Designing a minibinder against a Deinococcus DUF11 domain-containing protein

A tyrosine on one of the target's strands is the landmark of this site. The 84-residue starting binder pairs its first strand with that strand and rests its second helix against the same tyrosine. Nothing is measured in a lab; all structures and outcomes are computed.

Target sequence: MNRLLTALWLTSSVLASSVLAQTAAVKQNVKYTAVQKLVKVSAVNGQSAEELVESPLTVVPGDVLSEEVTVQNVGAATLPQVVVSMPVPEGTVFTGAITPKLERVGLSYSTDGGRTYSTAPQRISSVTENGKAAVKKAAAALTDVTNVRWTISSLKAGETLKLTYRVRVS

Starting binder: MKIYISLIILIKYDPNLSEEEIIKEIKEKIIKIVKKLGIKRVEIKNIKLARLPGNEGLYKLDIELEVEYDDDDDKDLLSEIYKL

Here is the predicted structure of the unmutated complex.
């Protein structure tokens, strides 16, 4: 009786370990595309019109770039959370323009090179109030933003989502 | 985890460098990112560089990468690659 129970216990342990190892080996696949385009603004019949240029001949200070990112779930399972972080490129300033504005897409920003993110980033300064040192918090300026982040709460198998943000060349 | 990245971005490099020298520097930066992020494997599927004719030292980089991690944790890879 004891030898049969021992043999069953060892067999069960081996099978359980094999199943768990195989399940853990399944990988999720994501495809990113990212394209920078020059935003050209013109007047058509007295109204502003925009053209996005993929291969500009020149880029100069004051120009606006549209940063266009796609994220595609190329796996077989819904991804329950996809986080996409993008830098504000060196030599540019974030304009505040960011898409999409959807409930399933949370927006957050970094002012410290992508170390921390907040939906309402703060500028922290020291001031004197009533003869004592105090900390003052204010909303960060667009010029303080170093990175933008999209938090996508659900991305279905095969789904592609387009994310955009705009920067101005310094 | 397997990540596919296709980038078409503007980058700044020393205009005295040849295109081959710039591509070499880009590849070296990718190796540093791979080490920093603990990435198992990276493959450069395509890399093309074109000088913007109206700007000195400004280039259009067209690069395709395939990247594999040992774990399923998302790493900040796209953000790091975007800074090439």
């Amino acid at each position: 009786m004891n030898r049969l129970l021992t043999a069953l216990w060892l067999t069960s342990s081996v099978l359980a370990s094999s199943v768990l190892a195989q399940t853990a080996a399944v990988k999720q696949n994501v495809k990113y595309t990212a394209v920078q385009k020059l935003v050209k603004v013109s007047a058509v019949n007295g109204q502003s019109a925009e053209e996005l240029v993929e291969s500009p001949l020149t880029v100069v200070p004051g120009d606006v770039l549209s940063e266009e990112v796609t994220v595609q779930n190329v796996g077989a399972a819904t991804l329950p959370q996809v986080v996409v972080s993008m830098p504000v490129p060196e030599g540019t300033v974030f304009t505040g323009a960011i898409t999409p504005k959807l409930e399933r897409v949370g927006l957050s920003y970094s002012t410290d090179g992508g170390r921390t993110y907040s939906t309402a980033p703060q500028r922290i300064s020291s001031v004197t109030e009533n003869g004592k040192a105090a900390v003052k918090k204010a909303a960060a300026a667009l010029t303080d933003v170093t990175n933008v982040r999209w938090t996508i709460s659900s991305l279905k198998a095969g789904e592609t989502l387009k994310l955009t943000y705009r920067v101005r060349v310094s | 985890m397997k990540i596919y990245i296709s980038l078409i971005i503007l980058i700044k490099y020393d205009p005295n460098l040849s295109e081959e020298e710039i591509i070499k520097e880009i590849k070296e930066k990718i190796i540093k990112i791979v080490k920093k992020l603990g990435i198992k494997r990276v493959e450069i599927k395509n890399i093309k560089l074109a000088r913007l004719p109206g700007n000195e030292g400004l280039y259009k980089l067209d690069i395709e990468l395939e990247v594999e991690y040992d774990d399923d944790d998302d790493k900040d890879l796209l953000s790091e690659i975007y800074k090439l």

Each step makes substitutions in the binder and is compared with the parent, the best design so far. Substitutions made together share one outcome, so explanations are inferences.

Step 1. Is the K2T, K60D, D76N variant predicted to bind more strongly than the parent? Prediction: No, far more weakly. T2 keeps the first strand's backbone bonds, and helix residue N76 gains hydrogen bonds, including one to target S85. However, D60 on the third strand gives up lysine's bond to target S55, and the binder's 53–55 loop loses its hold on target L57 and T58. Those losses may outweigh the gains.

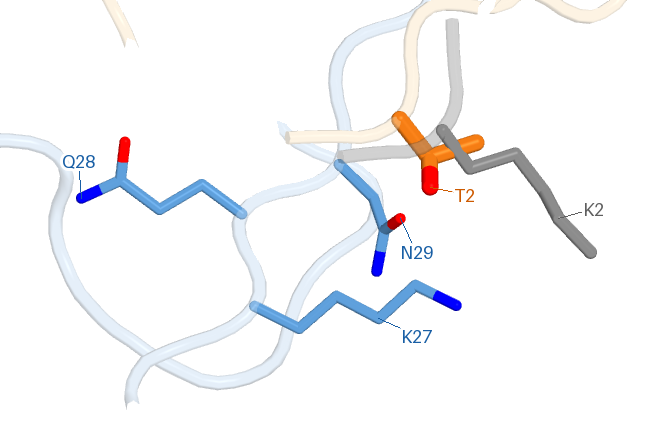
K2T beside target K27, Q28 and N29, with the old side chain in gray, the new in orange and target residues in blue. The close-ups each come from a single predicted structure, whose polar contacts are dashed; the text follows the consensus of the predictions, so the two can differ.

Step 2. Does the I5W, I8Y variant retain, exceed or fall short of the parent's modelled binding? Prediction: It falls far short. On the first strand, W5 still lies against target Y32, and Y8 reaches target T33 as well as V35. Yet the pose shifts and the backbone bond from binder K2 to target V30 breaks, suggesting that the added bulk disturbs strand pairing.

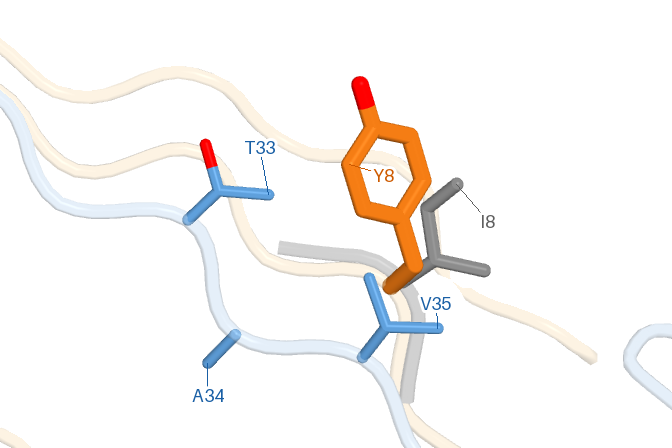
I8Y with target T33, A34 and V35.

Step 3. How does K2R with Y82E look for predicted binding? Prediction: Very poor; binding deteriorates sharply. The variant cannot be placed reliably on the target. In the parent, helix residue Y82 covers target A34, Q36, M86 and P87 and hydrogen-bonds to E67. Glutamate would remove that ring and bring like charges together, though K2R on the first strand may also contribute.

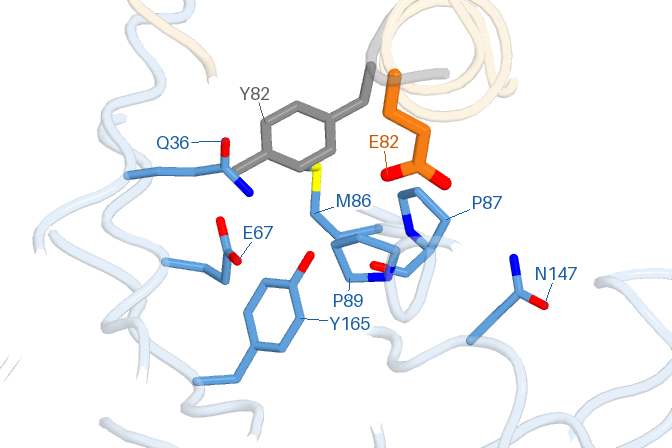
Y82E, with the variant overlaid on the earlier design's pose, near target Q36, E67, M86 and P87.

Step 4. Is the computed effect of K2N with I9V on affinity positive, negative or null? Prediction: Negative. N2 adds contacts along target V26 to N29, and the smaller V9 still touches target Q36. The pose moves, however, and binder Y4 leaves target V74. Extra contacts at the strand's tip apparently do not compensate.

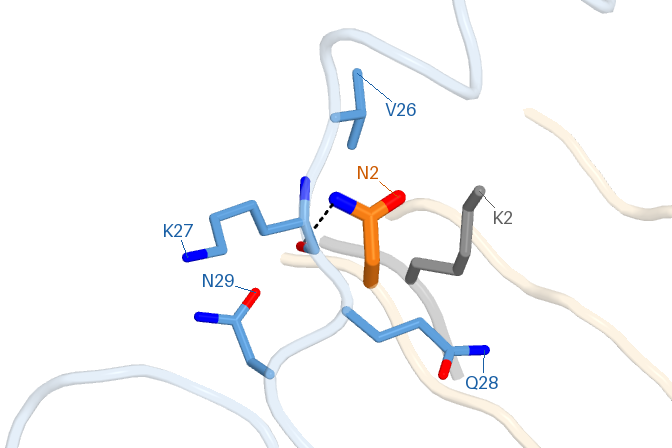
K2N alongside target V26, K27, Q28 and N29.

Step 5. Is the S6E, L10W variant expected to bind more strongly than the parent? Prediction: Yes, more strongly. L10 offered only a backbone bond to target Q36. W10 keeps it, spreads over target Q36, K37, L38, P56, V59 and L65, and hydrogen-bonds to the backbone of E54. A broad ring with an NH donor plausibly suits this largely nonpolar patch. E6 preserves strand pairing, and both substitutions are carried forward.

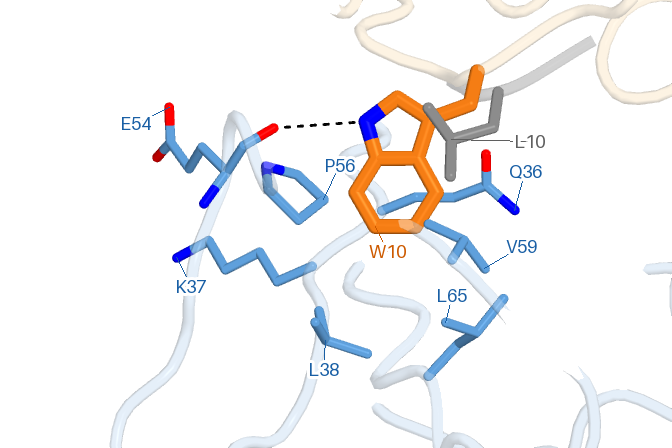
L10W among target Q36, K37, L38, E54, P56, V59 and L65.

Step 6. With K60F, D73N and L78Q, is the parent's predicted binding retained, exceeded or reduced? Prediction: Greatly reduced. No dependable pose emerges. Phenylalanine cannot replace K60's salt bridge to target E54, and glutamine puts a polar group where helix residue L78 meets target Y32 and M86. Either could be costly, whereas loop residue D73 had no stable contact to lose.

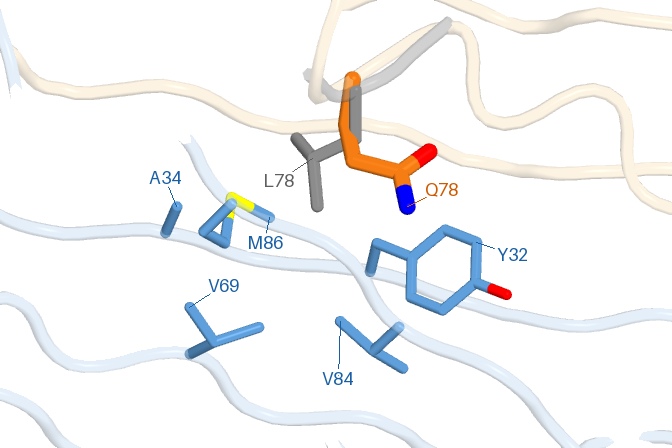
L78Q near target Y32, A34, V69, V84 and M86.

Step 7. How do E6F, L78F and S79D look for modelled binding? Prediction: Very poor, with a large decline. F6 lies against target K31 and T33, F78 keeps leucine's partners, and D79 hydrogen-bonds to target N147. Nevertheless, the pose shifts and binder W10 loses its packing against target Q36. The changed helix face may fit less comfortably, but no single cause stands out.

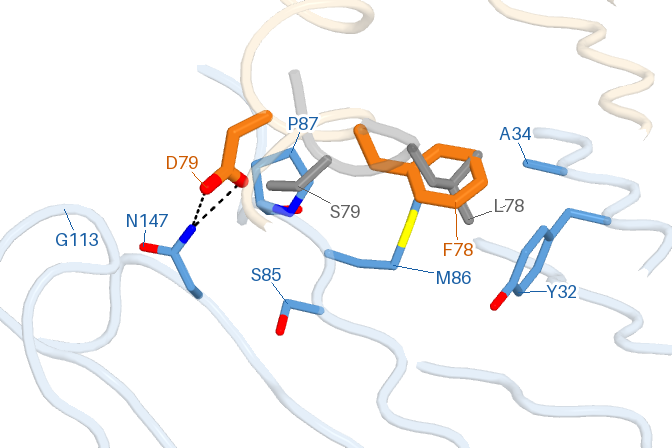
L78F and S79D with target Y32, S85, M86, P87 and N147.

Step 8. Is the predicted effect of K2Y with D72A positive, negative or null? Prediction: Essentially null. Y2 keeps the backbone bond to target V30 and adds contact with K27, while loop position 72 stays free of the target. Binder K75 gains contacts with target V83 and S85, to no clear benefit. The parent stays.

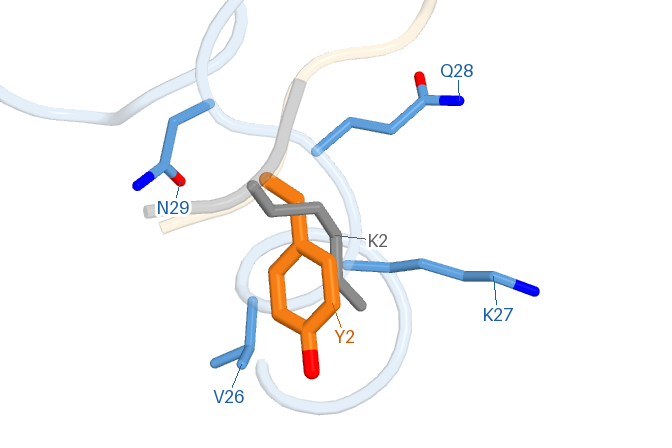
K2Y next to target V26, K27, Q28 and N29.

Step 9. Is the M1Y, I5L variant a stronger binder than the parent in the model? Prediction: No, weaker. The binder's first residue trades target Q28 for K27, and L5 touches target Y32 just as isoleucine did. These contacts do not explain the drop, although leucine generally favors strands less than isoleucine does.

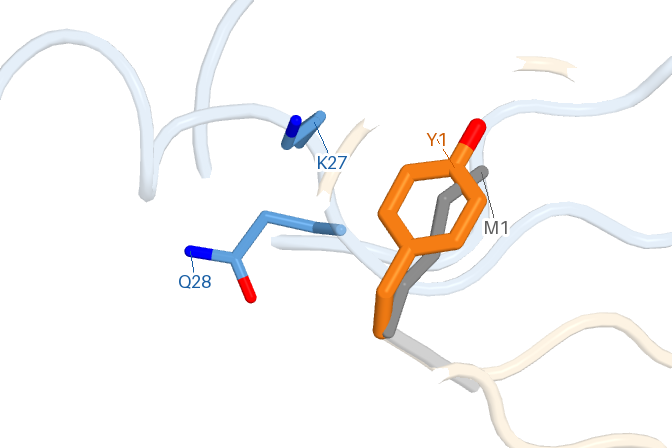
M1Y by target K27 and Q28.

Step 10. Does the E6K, L7Y, L52E variant retain, exceed or fall short of the parent's computed binding? Prediction: It falls well short. Y7 meets target A34, and loop residue E52 swaps packing for a hydrogen bond to target S55. The pose shifts, and backbone bonds to target V30 and Q36 disappear from both ends of the paired strand. K6 also places a positive charge near target K31, which may add strain.

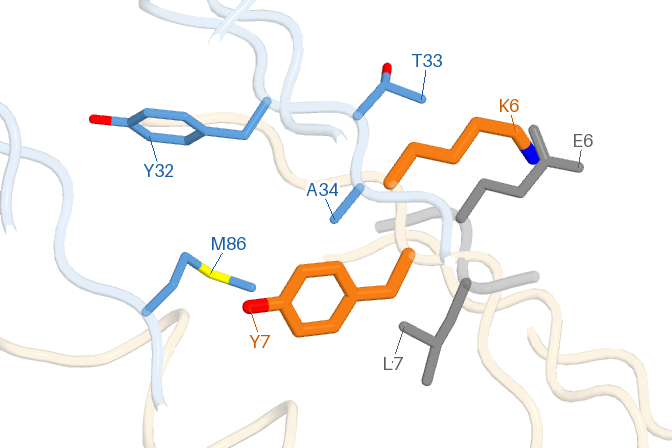
E6K and L7Y with target Y32, T33, A34 and M86.

Step 11. How does I8M with W10Y look for predicted binding? Prediction: Very poor; binding drops steeply. Y10 retains target Q36, P56 and the bond to E54, but no longer covers K37, L38, V59 or L65. A single ring seems too small for this patch. M8 also loses a backbone bond to target Q36, so the cost may be shared.

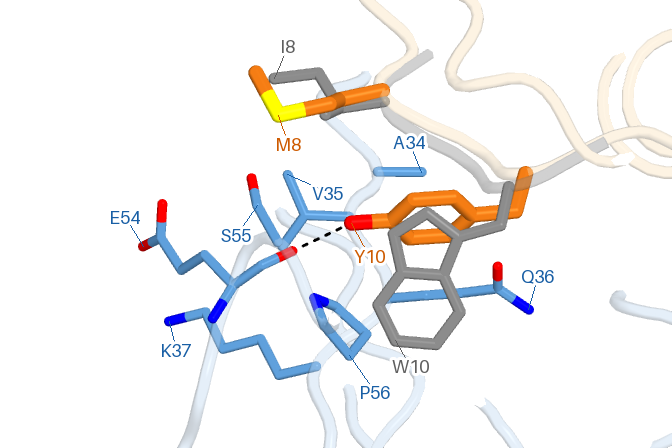
W10Y and I8M with target V35, Q36, K37, E54 and P56.

Step 12. Is the modelled effect of K2A, E6A and I8L on affinity positive, negative or null? Prediction: Strongly negative. A6 and L8 keep their backbone bonds, and L8 reaches target E54, but A2 loses its pairing with target V30. As the pose shifts, binder Y4 leaves target V74 and W10 leaves target L38. Alanine's low strand propensity may loosen the arrangement.

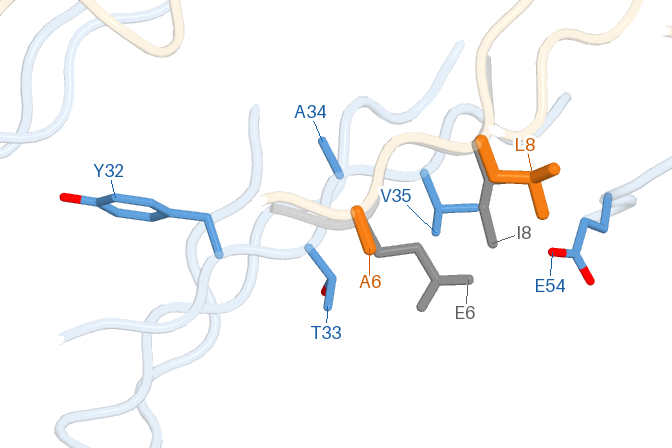
I8L and E6A with target Y32, T33, A34, V35 and E54.

Step 13. Is the I8K, D72Y variant predicted to bind more strongly than the parent? Prediction: Yes, more strongly. K8 preserves isoleucine's backbone bonds and contact with target V35. Its charge may complement nearby target E54, though no salt bridge appears. Y72 makes no lasting contact, while binder N55 gains a hydrogen bond to target T58 and binder K75 meets target V83. The source of the gain is unclear; both substitutions enter the parent.

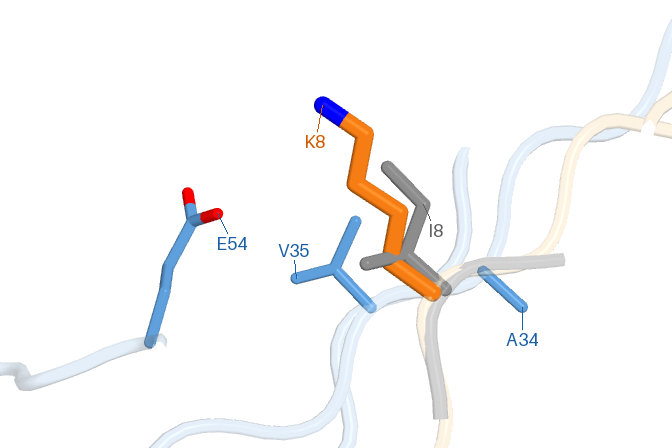
I8K near target A34, V35 and E54.

Step 14. With L7E, L58I and Y82K, is the parent's expected binding retained, exceeded or reduced? Prediction: Greatly reduced. K82 forms a salt bridge with target E67 and still touches Q36, M86 and P87, while E7 stays against target A34. But third-strand I58 lets go of target V59, and binder W10 loses target L38 and L65. A charge pair may be a poor exchange for tyrosine's ring, though the other substitutions cloud that reading.

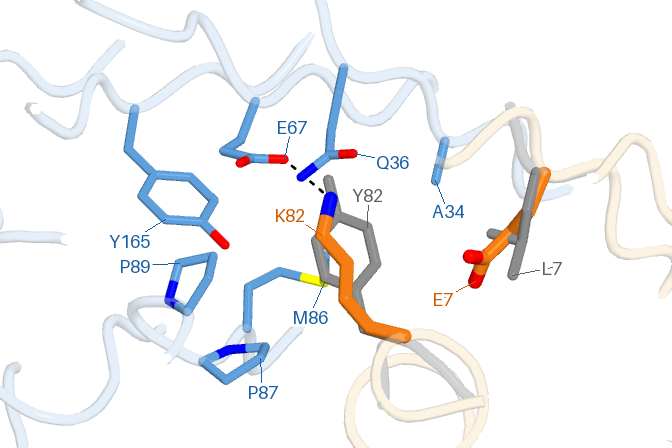
Y82K and L7E with target A34, Q36, E67, M86 and P87.

Step 15. How do E56P, D74N and K75A look for computed binding? Prediction: Promising; binding improves. All three lie in binder loops, and neither P56 nor N74 holds a target contact. A75 keeps lysine's contact with target V83 and adds a backbone bond to S85. Binder Y72 now meets target L79, and binder D73 bonds to target Q81. The loop may be settling closer to the target, and all three are kept.

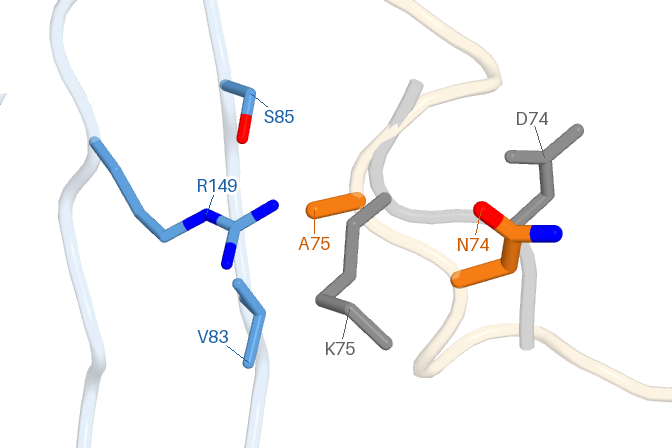
K75A and D74N with target V83, S85 and R149.

Step 16. Is the predicted effect of M1Y with L58M positive, negative or null? Prediction: Roughly null. Y1 gives up methionine's contacts with target Q28 to V30 and only grazes N29, while position 58 brushes target V59 either way. This tolerance of M1Y hints that I5L caused the drop in step 9, although the parents differ. Neither substitution is kept.

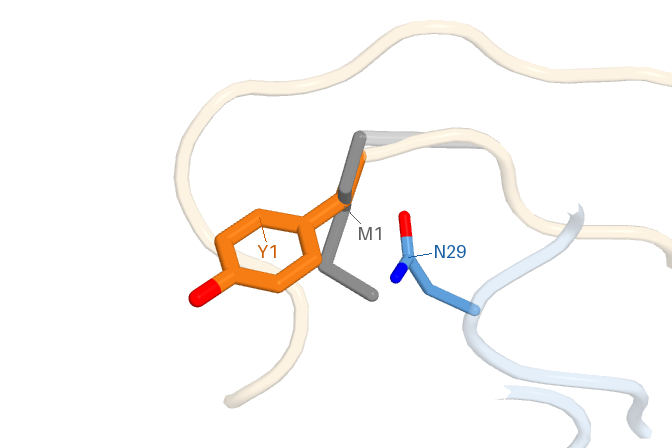
M1Y beside target N29, with the old binder overlaid on the new pose.

Step 17. Is the I30V, L52M variant expected to bind more strongly than the parent? Prediction: No, about equally. Binder position 30, in the first helix, has no regular target contact. M52 reaches target T58 and V59 where leucine made only glancing contact, but this seems to add little. The parent stands.

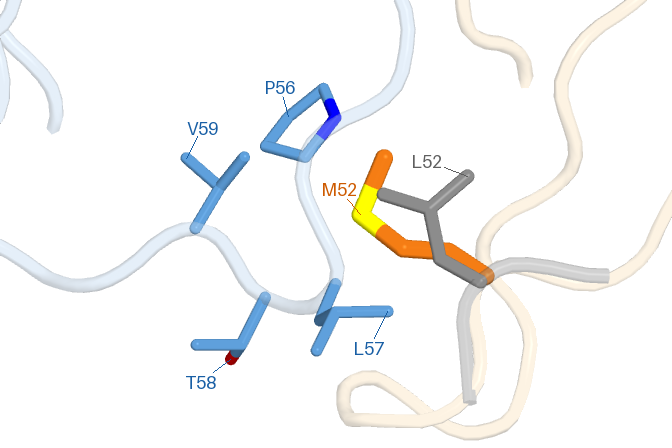
L52M with target P56, L57, T58 and V59.

The best design is the step 15 variant, carrying S6E, I8K, L10W, E56P, D72Y, D74N and K75A. It is predicted to bind far better than the start, with a confidently modelled interface.

Final binder: MKIYIELKIWIKYDPNLSEEEIIKEIKEKIIKIVKKLGIKRVEIKNIKLARLPGNPGLYKLDIELEVEYDDYDNADLLSEIYKL

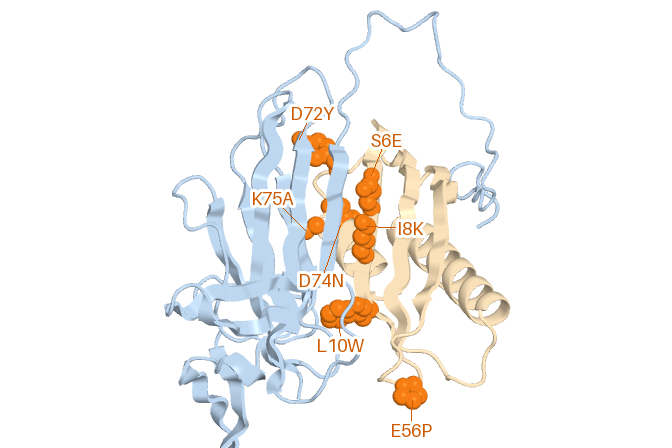
The final complex, with the target in pale blue, the binder in pale orange and side chains that differ from the start as orange spheres.

For this target, the predictions favor a binder strand paired continuously with target V30, Y32, A34 and Q36, ending in a tryptophan at position 10 that covers target L38, P56, V59 and L65. Along that strand, the favored design has isoleucine at 5 against target Y32, glutamate at 6 forming a salt bridge with target K31, and lysine at 8 over target V35.

Elsewhere, they favor leucine at binder position 78 against target Y32 and M86, tyrosine at 82 bonding to target E67, and lysine at 60 beside target E54. The binder's 53–55 loop holds target L57 to V59, and a small residue at 75 accompanies backbone pairing with target S85. Since substitutions were always made in groups, each preference is tentative. The predictions argue against a smaller ring at 10, charge at 82, losing the positive charge at 60, and extra contacts gained at the expense of strand pairing.